# Side-chain replacements in a minibinder against dephospho-CoA kinase

The target is dephospho-CoA kinase from Gammaproteobacteria.

Target sequence: MGYTVALTGGIGSGKSTVASAFAHLGITVIDADMIARQVVEPGTPALEAIVERYGAQMLQADGSLNRRLLRETIFSHPTEKSWLNSLLHPLIQAETQRQMTQAASPYVLWVVPLLVENRLWQKADRVLVVDVSRETQLRRTVQRDNVTKEHAEQILAAQATRDARLAVADDVIDNNGTPDAIASDVAHLHTRYLKLAAQADSQEKP

Starting binder sequence: GDEENEAYIEEISDELFSLFFGSRPDDATELMFEVDADLSEIGDPEEGDRLFRELFEIYLELYQWFKDFERELFQ

Structure prediction before any mutation:
């Protein structure tokens, strides 16, 4: 199992830009979003199980999952939500493990949407936070015409606080400034992570 | 009217579900900003705020479902 750097940050922080920069340096990015979509594509056992439980109407004409009907079927039904979660968890876990095991890069970047909110940082060897100030985050969201500041603050309050993210960070990329700073920060961190990964291999982690 | 509002709520609810089910919580949050902007343009500000609050409650329910899902997935 290779060295794992978890990437997180709040909405508007630029997580995807940072992840792309690491990918351009040859680092495997393990993306929970892509894995979650893959396990329910046509021909998968998860989609077959959903159809068996709820009926063929769960398939659209192209064979893909009818997500609207799935929502209607499980909305406000905790037992059905629990069934669906129990179906998907082992499949997503297996694919995540497969990608981590088969990664050829010296370390992997693991993007987990709610890393801080779910207290998952101890599952990674290193935590990288892409940070923006609350002021910058609000400014970037409110510059959309007609967005109200009060509503924007309510939406952002659902996420972990900036302080909570920074408290668990081993490294921080400051994305309040220009795009040029991101490329430089990524290159510096890449060099550090190569060293940390090499050190971990030679020490035989416990 | 009311039928158009119900159709809008259903449309956004479907999209929110699809985004959370696809493990895209940031996109679901972005959608709430788009919803707020759309609703700020209707002629009755009190109705726009009421519809926002209704959709925000749906967003929070789906967010909590996704948070619990992810926590259990990676335990």
């Amino acid at each position: 199992m290779g060295y794992t750097v978890a990437l997180t940050g709040g909405i508007g922080s630029g997580k995807s830009t940072v992840a792309s920069a690491f990918a351009h340096l040859g680092i495997t990015v393990i993306d929970a979003d892509m894995i979650a979509r893959q396990v329910v594509e046509p021909g998968t056992p998860a989609l077959e199980a959903i159809v068996e439980r709820y009926g063929a109407q769960m398939l659209q004409a192209d064979g893909s999952l009818n997500r609207r009907l799935l929502r209607e079927t499980i909305f406000s039904h905790p037992t059905e939500k629990s069934w669906l979660n129990s179906l998907l968890h082992p499949l997503i876990q297996a694919e995540t493990q497969r990608q981590m095991t088969q990664a050829a890069s010296p370390y992997v970047l693991w993007v987990v949407p709610l890393l801080v909110e779910n207290r998952l940082w101890q599952k990674a060897d290193r935590v990288l936070v892409v940070d923006v100030s609350r002021e910058t985050q609000l400014r970037r969201t409110v510059q959309r015409d007609n967005v109200t500041k009060e509503h924007a603050e309510q939406i952002l309050a659902a996420q972990a606080t900036r302080d909570a993210r920074l408290a668990v960070a081993d490294d921080v990329i400051d994305n309040n400034g220009t795009p040029d700073a991101i490329a430089s920060d990524v290159a510096h961190l890449h060099t550090r992570y190569l060293k940390l990964a090499a050190q971990a291999d030679s020490q035989e982690k416990p | 009217g009311d039928e158009e509002n119900e159709a809008y709520i259903e449309e956004i609810s479907d999209e929110l579900f699809s985004l959370f089910f696809g493990s895209r919580p940031d996109d679901a949050t972005e959608l709430m900003f788009e919803v707020d902007a759309d609703l700020s343009e209707i002629g009755d500000p009190e109705e726009g705020d009421r519809l926002f609050r209704e959709l925000f409650e749906i967003y929070l329910e789906l967010y909590q479902w996704f948070k619990d899902f992810e926590r259990e997935l990676f335990q």

All structures and binding outcomes here are computed predictions, not measurements.

## 1. Gly22Asp

The first variant carries Gly22Asp in helix 1 of the binder and is predicted to bind more tightly than the starting design. Glycine only grazes the target, whereas aspartate rests against target Arg37 and forms a salt bridge with target Arg67. Binder Glu34 also gains a salt bridge to target Arg144. The likely benefit is a negative charge beside two arginines. This variant becomes the template, the design on which further replacements are made.

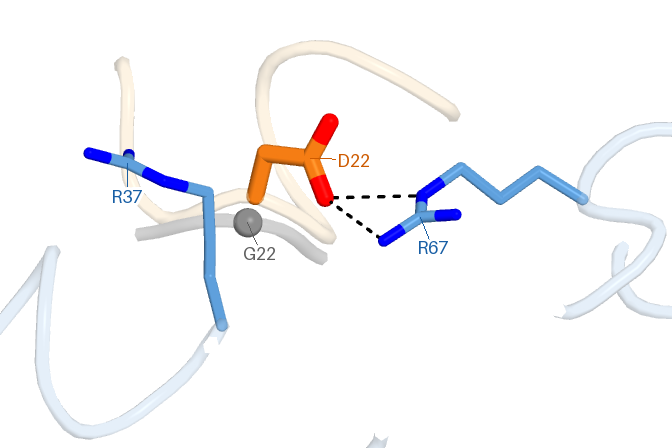
Gly22Asp with target Arg37 and Arg67, showing the old side chain in gray, the new one in orange and target residues in blue. The close-ups each come from a single predicted structure, whose polar contacts are dashed; a bond that most other predictions lack is treated as absent in the text.

## 2. Ser18Asp

Ser18Asp, one turn earlier in helix 1, leaves predicted binding about the same. Serine's faint contact with target Arg67 becomes a salt bridge. Binder Asp22 already pairs with that arginine in the template, so another carboxylate may have little to add. The template keeps serine.

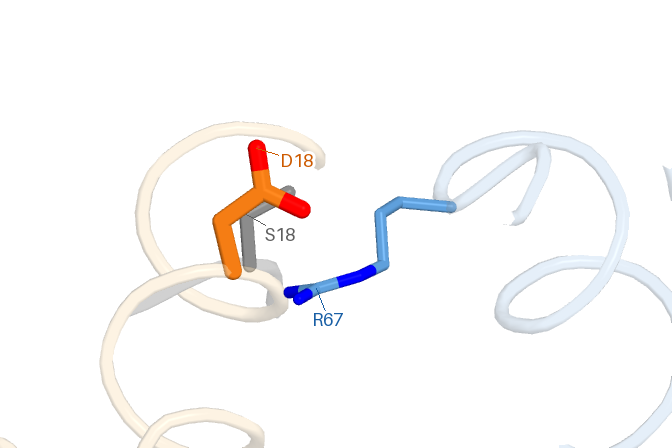
Ser18Asp beside target Arg67.

## 3. Phe69His

With Phe69His in helix 3, the binder is predicted to bind about as tightly as the template. Phenylalanine lies against target Asn85, Leu88, His89 and Ile92, with a backbone hydrogen bond to His89. The smaller, more polar histidine only skims this patch. The contacts do not explain why the loss is tolerated, and Phe69 stays.

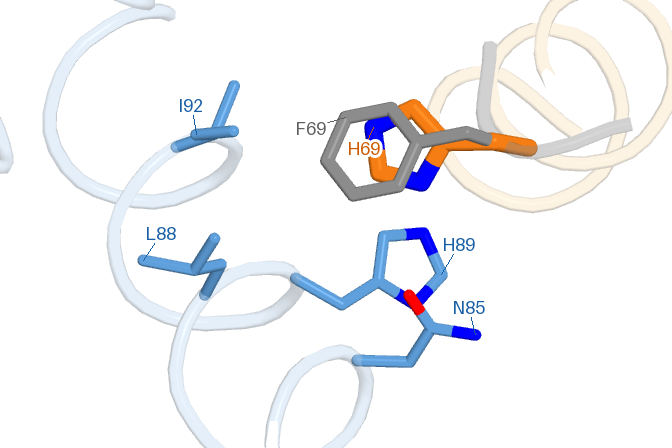
Phe69His with target Asn85, Leu88, His89 and Ile92.

## 4. Glu70Met

The helix 3 replacement Glu70Met makes no clear difference to predicted binding. Glutamate touches target Val112, Leu114 and Leu120, and hydrogen-bonds to target Asn118 and the Leu114 backbone. Methionine gives these up and leans on target Pro113. Removing a charge from a largely nonpolar patch may offset the lost hydrogen bonds. The template is unchanged.

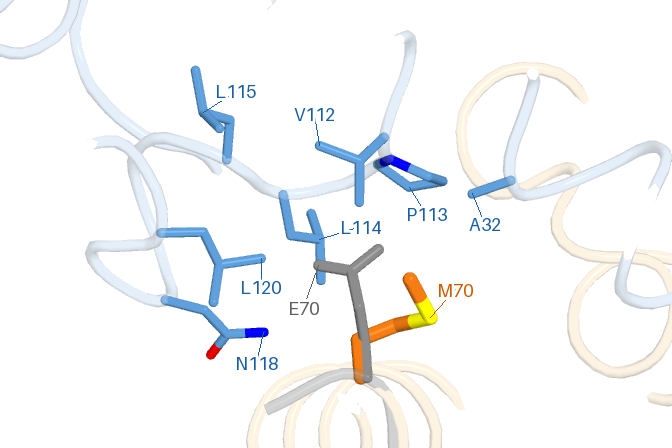
Glu70Met among target Ala32, Val112, Pro113, Leu114, Leu115, Asn118 and Leu120.

## 5. Asp38Trp

Asp38Trp, in helix 2, gives a variant expected to bind much as the template does. Aspartate forms a salt bridge with target Arg144, which tryptophan hardly reaches, and binder Glu34 loses its bridge to the same arginine. These ion pairs seem to contribute little, as is common where water competes for the charges. Asp38 is retained.

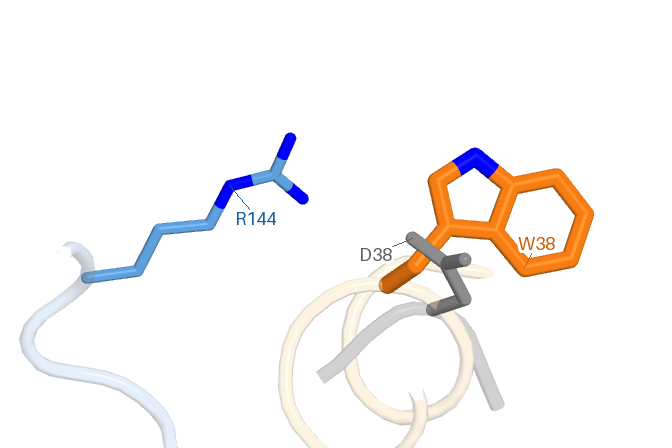
Asp38Trp beside target Arg144.

## 6. Met32Thr

The variant with Met32Thr in helix 2 is predicted to bind far more weakly. Methionine lies against target Ile155. With threonine, the binder shifts on the target and this position meets target Arg144 instead. Binder Pro25 and Asp26 lose their respective contacts with target Pro113 and Ile11, while binder Phe33 gains target Asp145 as a partner.

Threonine is short, polar and branched at the β-carbon, so it probably suits both the hydrophobic contact and the helix less well. The template keeps methionine.

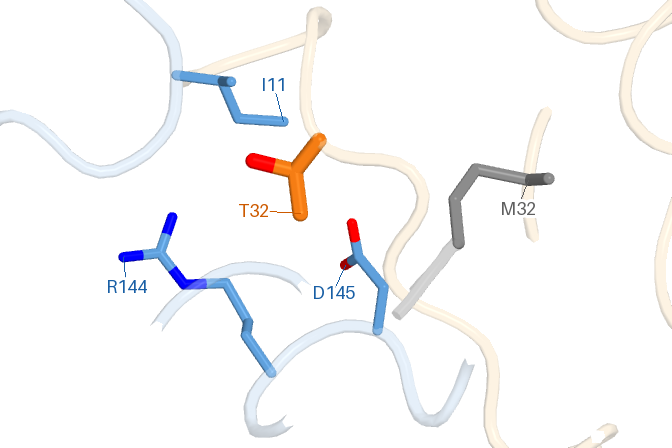
Met32Thr with target Ile11, Arg144 and Asp145, the old binder superimposed on the new pose.

## 7. Lys67Pro

Lys67Pro alters helix 3, and the binder is predicted to bind more weakly. Lysine runs alongside target Leu114 and Glu117, and its backbone hydrogen-bonds to target Asn118. Proline makes no lasting contact. Nearby, binder Tyr63 loses its hydrogen bond to the backbone of target Ala158, and binder Phe66 leaves target Pro113. Proline lacks the amide hydrogen that a helix needs, so local distortion may explain these wider losses. Lys67 remains.

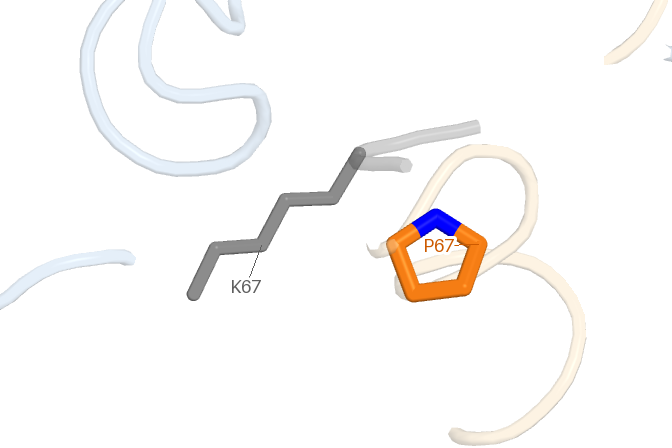
Lys67Pro with the old binder superimposed on the new pose and no target residue near enough to draw.

## 8. Glu34Asp

Predicted binding is essentially unchanged by Glu34Asp in helix 2. The charge is preserved, but the side chain is one methylene shorter, and the salt bridge with target Arg144 fades to a marginal contact. As in variant 5, pairing with this arginine appears dispensable. The replacement is not carried forward.

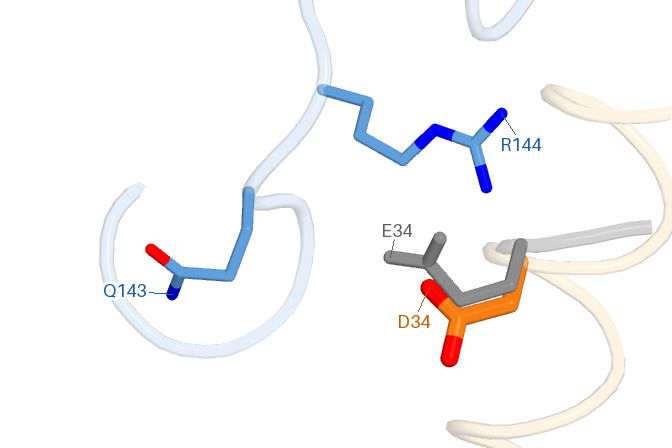
Glu34Asp with target Gln143 and Arg144.

## 9. Glu72Gln

Near the end of helix 3, Glu72Gln has no appreciable effect on predicted binding. Glutamate only brushes target Asn85 and His89, and glutamine is similarly loose against target His89 and Gln93. The charge probably matters little at so peripheral a position. The template keeps glutamate.

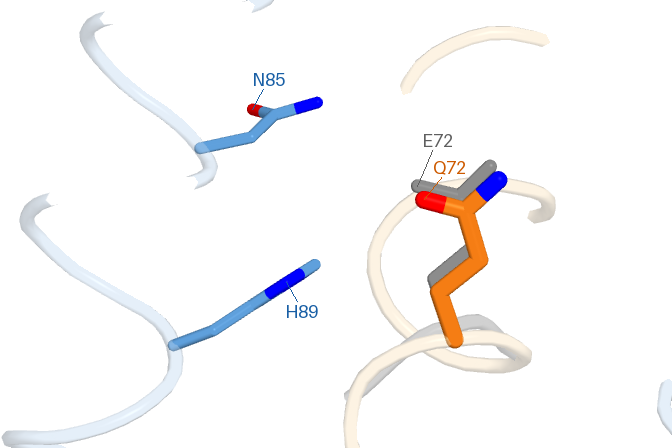
Glu72Gln with target Asn85 and His89.

## 10. Tyr63Arg

With Tyr63Arg in helix 3, the binder is predicted to bind more tightly. Tyrosine sits against target Leu114 and Ala158 and hydrogen-bonds to the Ala158 backbone. Arginine preserves that bond while adding a salt bridge to target Glu117 and a hydrogen bond to target Gln159. Binder Tyr59 also gains a hydrogen bond to that glutamine.

A long, positive side chain with several hydrogen-bond donors seems to match these polar partners better than an aromatic ring does. The template is now Gly22Asp+Tyr63Arg.

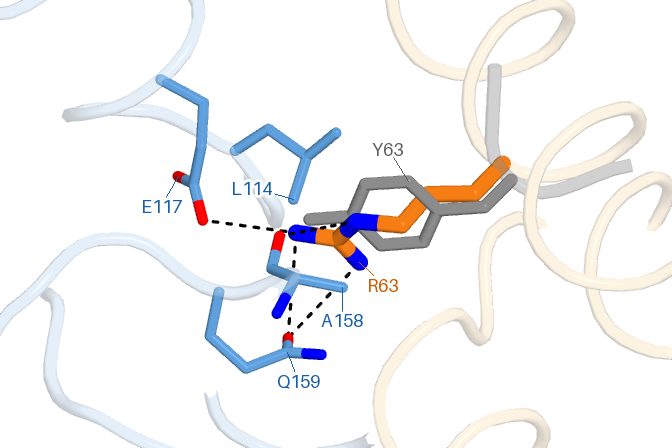
Tyr63Arg with target Leu114, Glu117, Ala158 and Gln159.

## 11. Asp36Asn

Asp36Asn, in helix 2, yields a variant predicted to bind more tightly than the new template. Both side chains hydrogen-bond to target His151 and the backbone of target Thr148, but asparagine gives up the contacts with target Val147 and the Thr148 side chain. Binder Ser40 now touches Val147, while binder Ala37, Ser40 and Glu41 lose hydrogen bonds to target Asn146. Binder Glu34 gains a backbone hydrogen bond to target Arg144, and binder Phe21 reaches target Leu84.

This mixed exchange does not clearly explain the result, although a neutral amide may be easier to bury than a carboxylate. Asn36 joins the template.

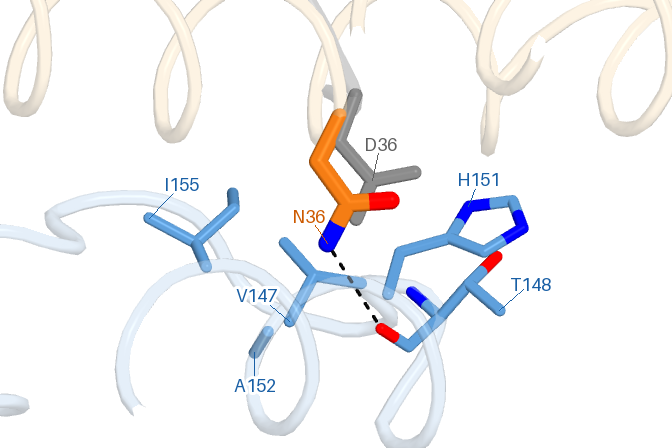
Asp36Asn with target Val147, Thr148, His151, Ala152 and Ile155.

## 12. Glu47Ile

Glu47Ile, early in helix 3, leaves predicted binding where it was. Neither residue keeps up any contact with the target, so the added hydrophobic surface presumably has no partner. Glu47 stays.

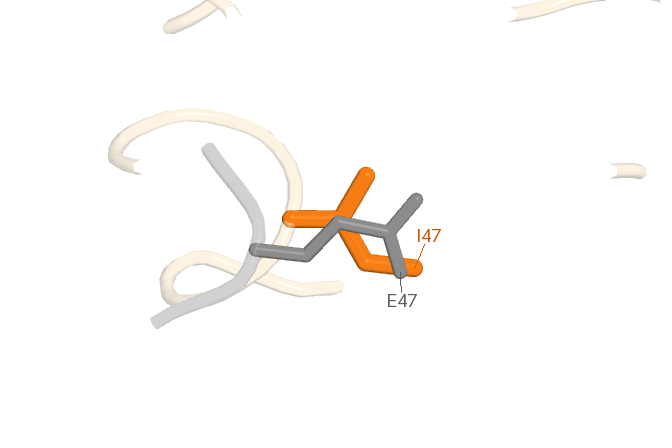
Glu47Ile, with no target residue near enough to draw.

## 13. Arg24Gln

The variant with Arg24Gln, in the loop between helices 1 and 2, is predicted to bind about as well as the template. Arginine sits near the like charge of target Arg37, whereas the neutral glutamine rests against target Asp33. Removing the apparent repulsion brings no clear gain, which suggests that it is mild. The template keeps arginine.

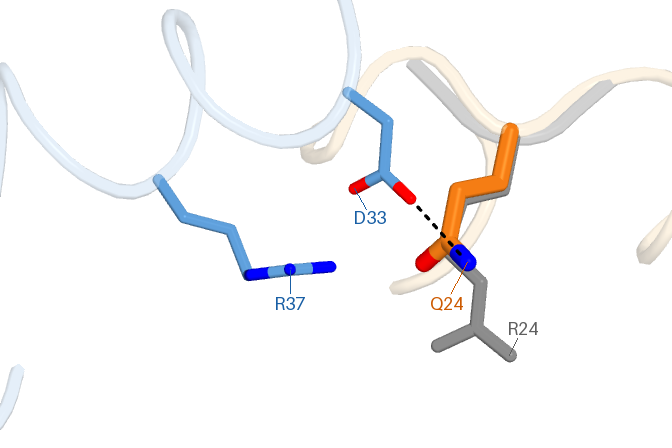
Arg24Gln with target Asp33 and Arg37.

## 14. Glu70Gln

Glu70Gln in helix 3 produces no clear change in predicted binding. Glutamine retains the hydrogen bond to target Asn118 and the contact with target Leu120, but bonds to the target backbone at Pro113 instead of Leu114. Together with variant 4, this suggests that the position does not need a negative charge. Glu70 is retained.

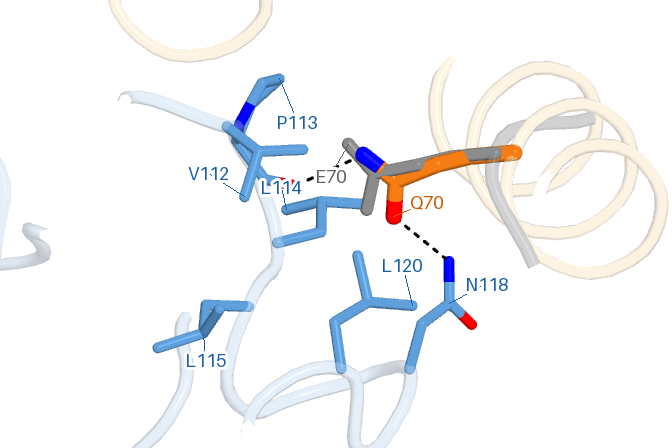
Glu70Gln among target Val112, Pro113, Leu114, Leu115, Asn118 and Leu120.

## 15. Asp14Tyr

After Asp14Tyr in helix 1, predicted binding remains about level with the template. Aspartate forms salt bridges with target Arg68 and Arg71, whereas tyrosine lies against both and against target Arg67. Binder Glu11 picks up a salt bridge to target Arg68. The ring contacts and the new ion pair may compensate for what is lost. The template stands.

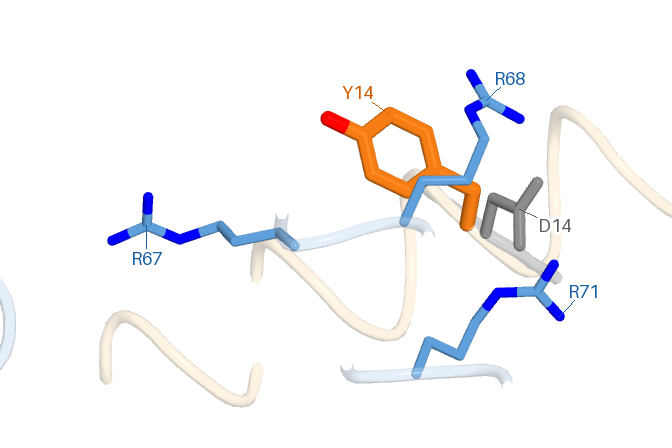
Asp14Tyr with target Arg67, Arg68 and Arg71.

## The final design and what the target favors

The best design is Gly22Asp+Asp36Asn+Tyr63Arg. It is predicted to bind far more tightly than the starting binder, and its interface is modelled with confidence.

Final binder sequence: GDEENEAYIEEISDELFSLFFDSRPDDATELMFEVNADLSEIGDPEEGDRLFRELFEIYLELRQWFKDFERELFQ

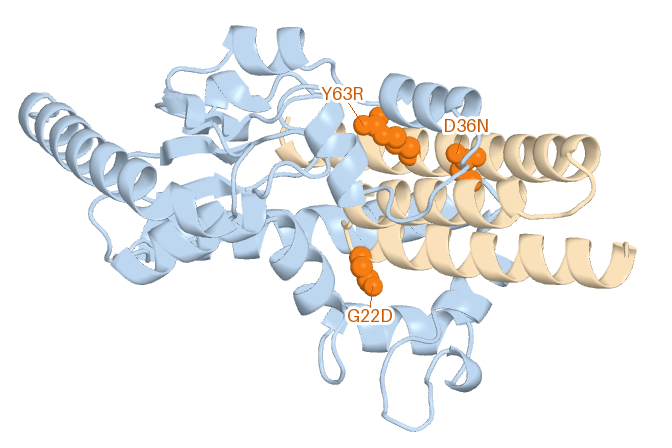
The final complex, with the target in pale blue, the binder in pale orange and the side chains that differ from the start as orange spheres.

The modelled interface rests on large hydrophobic side chains from all three helices. Binder Phe17 and Phe21 cover the area around target Leu70, and binder Met32, Phe33, Phe52 and Phe56 gather around target Ile155. Binder Phe69 and Leu73 meet target Ile92, while binder Phe66 and Phe74 meet the target stretch from Trp110 to Leu114. Of these, only positions 32 and 69 are varied: the predictions strongly favor methionine over threonine at 32 but tolerate histidine at 69.

Among the binder's polar positions, the predictions favor an acidic side chain at 22, facing target Arg37 and Arg67; a neutral amide at 36, beside target Thr148 and His151; and arginine at 63, reaching target Glu117 and Gln159. They are indifferent to the replacements tried at binder positions 14, 18, 24, 34, 38, 47, 70 and 72, so gaining or losing a salt bridge is by itself a poor guide. They argue against a short, branched polar residue at binder position 32 and against proline within helix 3 at position 67.